The target was the probable S-adenosyl-L-methionine-binding protein VNG_1115H from Halobacterium salinarum.

Target sequence: MYATPIGYADTRFETAADAPRQGVETPYAANVQVYESFRGGLVGLEPDDRVVVVWWADDADRDVLAVRDGDRGVFTTRSPARPNPVCITPCELLAVDAADGTLAIRGVDMAHGSPVLDLKPALD

Starting minibinder sequence: SPHMSVSPGERALLERGLEIEARRYLKERYGFDRNNPDNTPEEREAHEDAVRAFLTLFKKILARRLAAQ

Here is the predicted structure of the unmutated complex.
């Protein structure tokens, strides 16, 4: 199985260590750049939509199955350190230009250059 | 031949105007006031990120509109 990235995140965080933990801190903004062949999927997105950014944590340790000294399995957490570092971040859509594939979003927690795999509407 | 063209200086002025509009929009919609003495350093950073994110988008729109003239 292979997932083709639809774009990438352009954030202020040079590395994963610079990014905020969890979504309870001051919400930083960034851009998502969507590649040309996927821009048709942006039709209908509107400012103030809540969107879930699905992204890949390139720098994550993929050999982790347990956390807290073995007291919990990684699948009970949202840690990017896991066998497949697929991450989900609910964001606020500030602006969208579907023609150039550019989104301005708020509430990001991914490093600059992180591959974006998908965008979904938030359920809540 | 003479088409509607924009010099580098005119483009810089238009882009400056986009920054002013982005800051106005963010103030009106999200309550960011850069002169508020209660802003934390983190809030200032996050607000400047939002300005940059809007500017990235608005500059692309401006460039596309100028190219279509």

All structures and outcomes described here were predicted by a model, and none was measured in an experiment.

The first step was R52->E + A53->N, in the binder's second helix. R52 lay near the like-charged target R12, while A53 rested against target A30 and A104 and shared a backbone hydrogen bond with N31. Predicted affinity decreased sharply, and the starting design remained the running best. The variant could not be placed reliably on the target. Asparagine may have overfilled the space around alanine, but the two mutations were not separated.

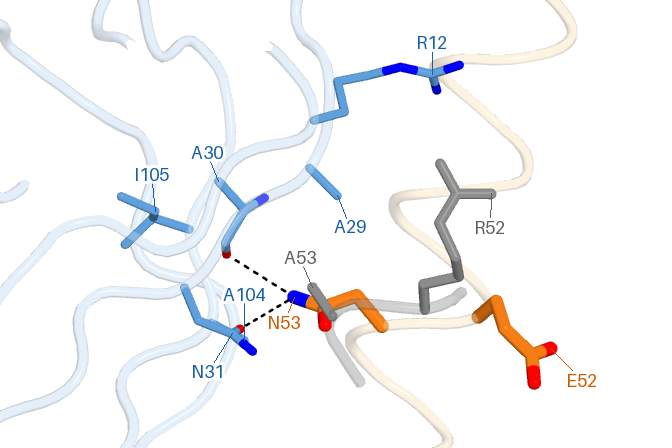
R52->E + A53->N, with old side chains in gray, new ones in orange and target residues, including R12, A30, N31 and A104, in blue. Here and below, any dashes link polar atoms that lie close in one sampled model; only those that persist from model to model count as bonds in the text.

Step 2, L57->V, changed a leucine that lay across target strand residues A95, V96, D97 and T102. The mutation was predicted to boost binding and entered the running best. Valine kept those contacts and added target L103 and A104, while binder F58 reached target A95. The shorter side chain probably let the helix settle closer to the strands.

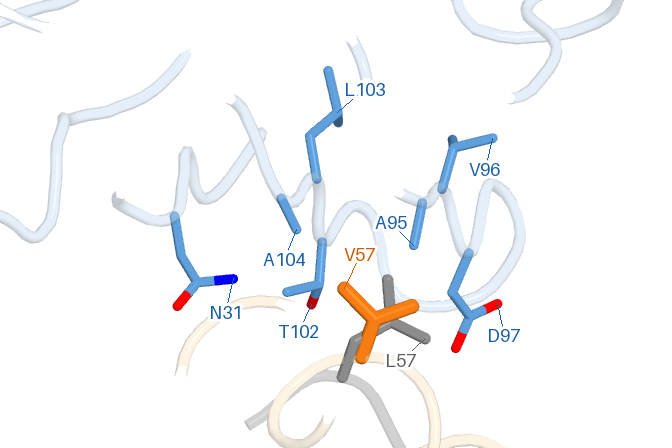
L57->V beside target A95, V96, D97, T102, L103 and A104.

In step 3, D49->E lengthened an acid that touched target A29 and formed a salt bridge with R12. Predicted affinity decreased, so aspartate stayed. Glutamate preserved the salt bridge but met target Y28 in place of A29, and binder F58 lost its contact with target A95. With the charge unchanged, the extra length presumably disturbed the fit.

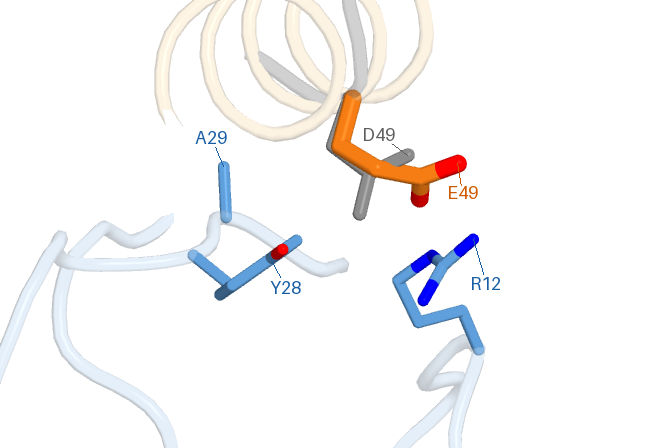
D49->E with target R12, Y28 and A29.

Step 4 made F32->L in a binder loop, where phenylalanine had no lasting contact with the target. Predicted affinity was essentially unchanged, and the mutation was set aside. Leucine only grazed target R106, apparently too lightly to matter here.

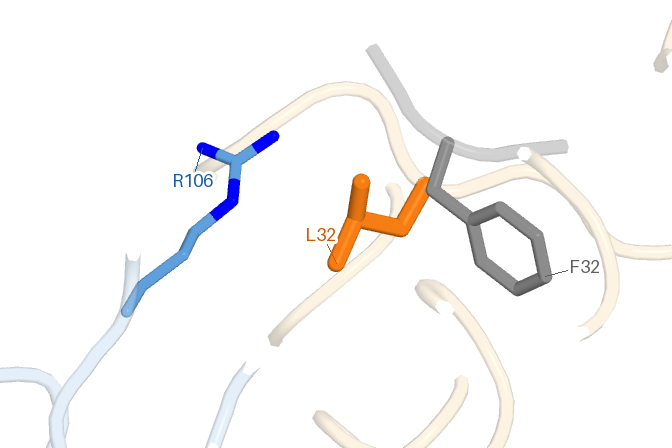
F32->L near target R106.

R52->D, in step 5, reversed the positive charge beside target R12. Predicted binding held level, and the running best kept arginine. Aspartate removed the like-charge pairing but found no regular partner, which suggested that the repulsion had cost little. This tolerance of an acid also made A53->N the likelier cause of the loss in step 1.

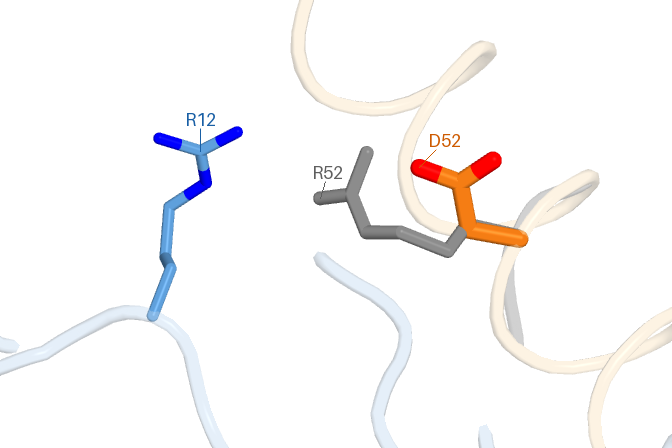
R52->D near target R12.

Step 6, P8->A, replaced a proline in the binder's first helix that lay away from the target. It made no appreciable difference to predicted affinity and was not retained. Alanine likewise stayed out of contact, the probable reason for the indifference.

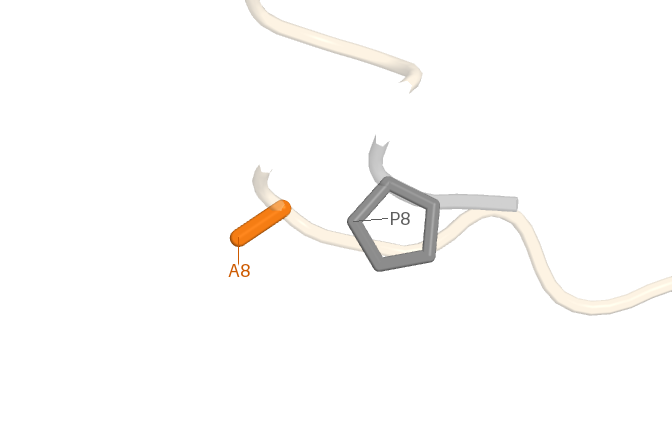
P8->A, with no target residue close enough to be shown.

Step 7 combined N36->R + V57->F. Binder N36 sat in a loop without a stable target partner, whereas V57 nestled against target A95 to D97 and T102 to A104. The pair was predicted to diminish binding greatly and was discarded. No dependable model of the complex emerged. Since valine had outperformed leucine, a bulky ring at position 57 plausibly pushed the helix off the strands, although a role for the arginine could not be excluded.

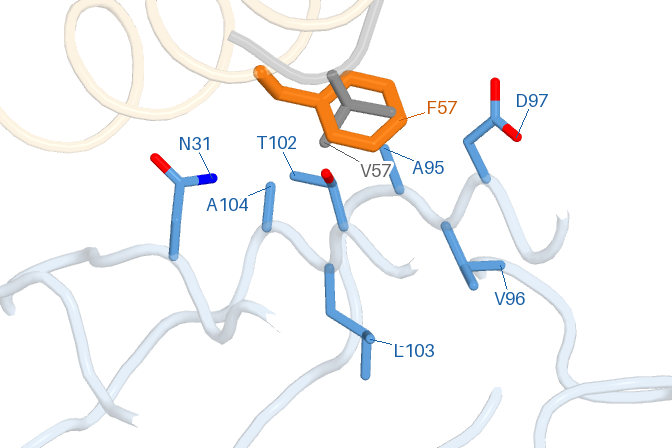
V57->F among target N31, A95 to D97 and T102 to A104.

In step 8, A53->V + K60->R altered the alanine facing target A30 and A104, and a lysine that hydrogen-bonded to target Q33 and T102 and paired with D100. A large decrease in predicted affinity followed, leaving the running best as it was. The binder's position became too uncertain to assign contacts. Crowding at position 53 was again plausible, though this step alone could not clear K60->R.

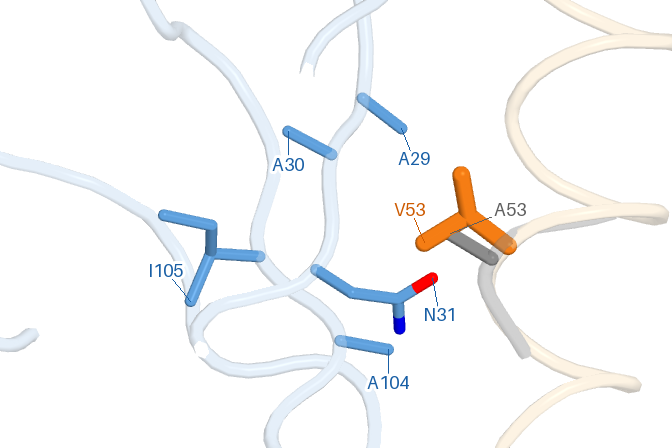
A53->V facing target A29, A30, N31, A104 and I105.

Step 9 introduced T56->R where threonine leaned on target N31. Predicted affinity hardly moved, and threonine was kept. Arginine still touched N31, reached target T102 and formed a salt bridge with D10. Those gains may have been offset elsewhere, as binder Y25 and Y30 lost their hydrogen bonds to target D48 and E92.

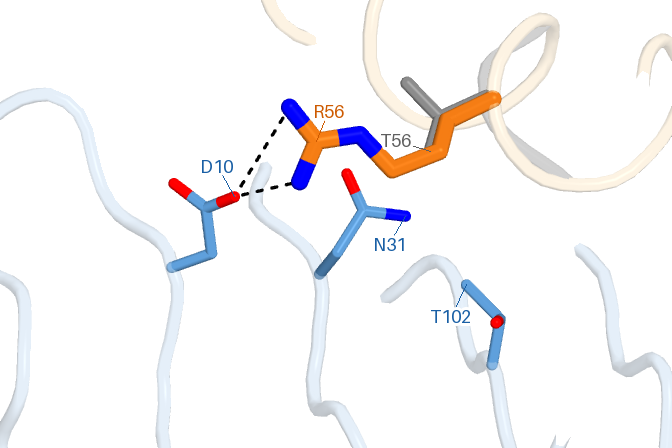
T56->R with target D10, N31 and T102.

Step 10 was E42->A + K60->R. Binder E42 merely brushed target T26 and Y28, while K60 held target Q33, T102 and D100. The pair was predicted neither to boost nor to diminish binding, and was not carried forward. Alanine remained marginal, and arginine kept the hydrogen bonds to Q33 and T102 as binder R64 took over the salt bridge to D100. Arginine thus seemed acceptable at position 60, implicating A53->V in step 8.

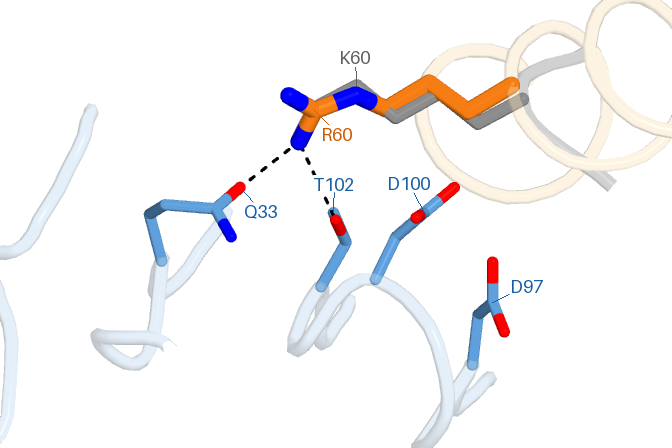
K60->R with target Q33, D97, D100 and T102.

Y25->K, in step 11, replaced a first-helix tyrosine that hydrogen-bonded to target D48. With predicted affinity about the same, the running best stood. Lysine formed no persistent contact despite the nearby acid, so the tyrosine's hydrogen bond appeared dispensable in this design.

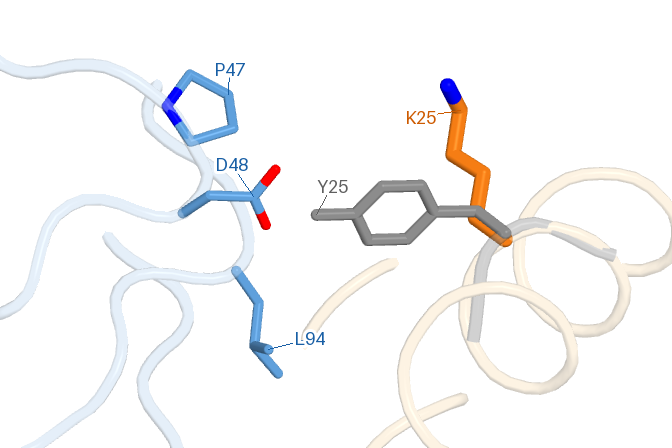
Y25->K near target P47, D48 and L94.

Step 12, A50->Q, enlarged a second-helix residue that only skimmed target A29 and L94. Predicted affinity increased, and the variant became the running best. Glutamine packed against target A29, L94 and R106, and hydrogen-bonded to R106 and the backbone of P27. Nearby, binder D49 and R52 gained hydrogen bonds to the target's A29 backbone and N31, respectively. The longer side chain probably filled vacant space while bringing its amide within reach of polar partners.

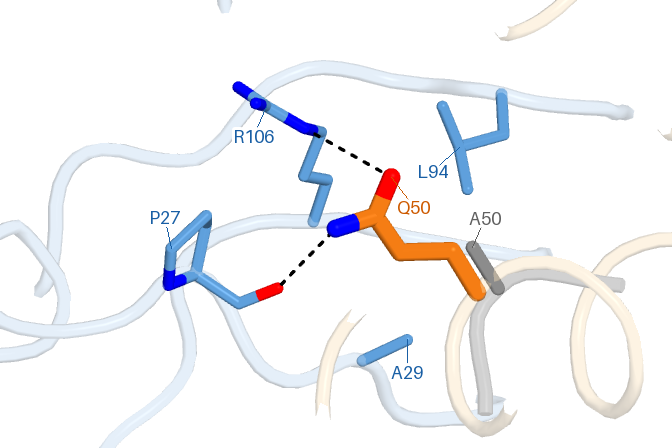
A50->Q among target P27, A29, L94 and R106.

Step 13 tested D49->E + A53->I. Binder D49 now engaged target R12, Y28 and A29, and A53 retained its backbone hydrogen bond with target N31. Predicted affinity decreased steeply, and neither mutation was kept. No trustworthy binding arrangement was found. Glutamate alone had cost less in step 3, so the branched isoleucine probably added to the damage, consistent with the other enlargements of position 53.

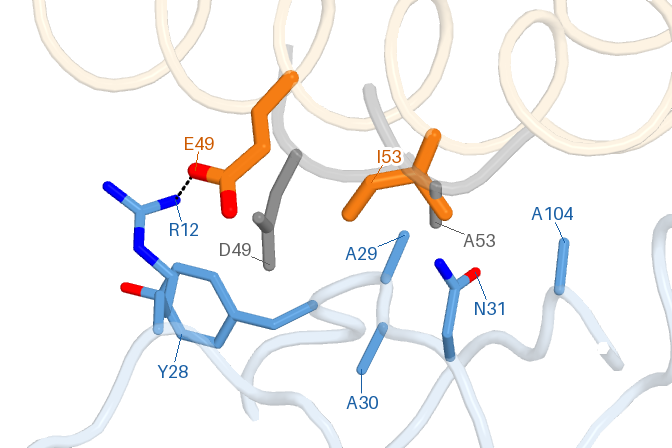
D49->E + A53->I with target R12, Y28, A29, A30, N31 and A104.

In step 14, F32->L + F54->M replaced a loop phenylalanine with no steady partner and a helical one that lightly touched target L94 and A104. Together they were predicted to boost binding, and both joined the running best. Methionine packed against target L94, as did binder Y25, while leucine just reached target R106. Binder D49 lost its salt bridge to target R12. Because F32->L had been neutral in an earlier background, the likelier contributor was methionine, whose flexible chain may have fitted L94 better than a rigid ring.

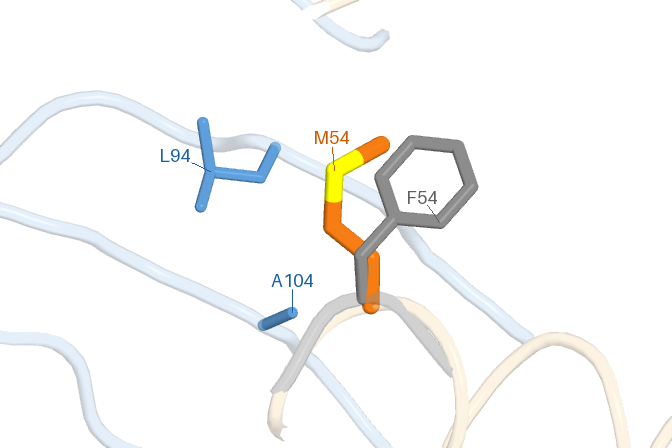
F54->M beside target L94 and A104.

Step 15 was D49->E + Q50->A. The aspartate touched target R12 and Y28 and hydrogen-bonded to the A29 backbone, and the glutamine spanned target P27, A29, L94 and R106. Predicted affinity decreased slightly, so the running best was unchanged. Glutamate restored the salt bridge to R12 but left A29, and alanine gave up the hydrogen bonds to P27 and R106. Steps 3 and 12 would have suggested a larger penalty, and the contacts did not clearly explain its mildness.

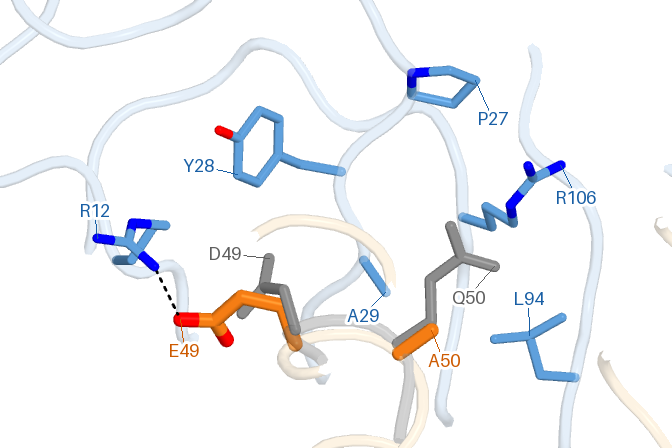
D49->E + Q50->A with target R12, P27, Y28, A29, L94 and R106.

Step 16, E43->D, shortened an acid that rested on target T26. Predicted binding stayed much the same, and glutamate was retained. Aspartate touched target E25 and T26 and hydrogen-bonded to both the side chain and backbone of T26. Such bonds to a loop may have gained little over bonds to water.

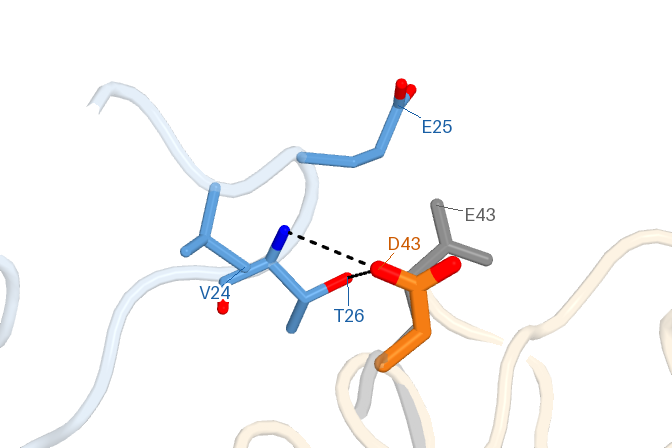
E43->D beside target V24, E25 and T26.

The best design overall came from step 14 and carried F32->L + A50->Q + F54->M + L57->V. Its predicted affinity was far above that of the start, and its interface was modelled with confidence.

Final sequence: SPHMSVSPGERALLERGLEIEARRYLKERYGLDRNNPDNTPEEREAHEDQVRAMLTVFKKILARRLAAQ

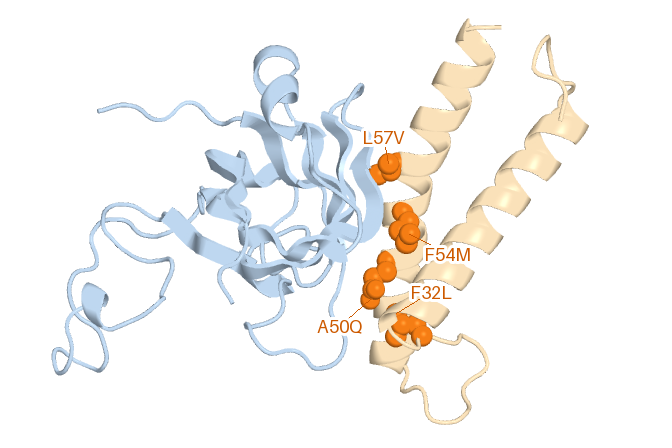
The final complex, with the target in pale blue, the binder in pale orange and the side chains changed from the start as orange spheres.

Against this target, the predictions favored a binder helix lying close along the strands, with a compact valine at position 57 against target A95 to D97 and T102 to A104, and a small alanine at 53. They preferred glutamine at 50 to reach target P27 and R106, aspartate over glutamate at 49 and, probably, methionine at 54 against target L94. Around this center, binder R29, Y30, E45, K60 and R64 made polar contacts with target D48, E92, R12, D100 and D97, respectively, though their individual worth was not established. Additional polar contacts from positions 43 and 56 brought no predicted gain. The changes most worth avoiding appeared to be larger side chains at 53 and an aromatic ring at 57, since every variant carrying one, always alongside another mutation, lost heavily in predicted affinity.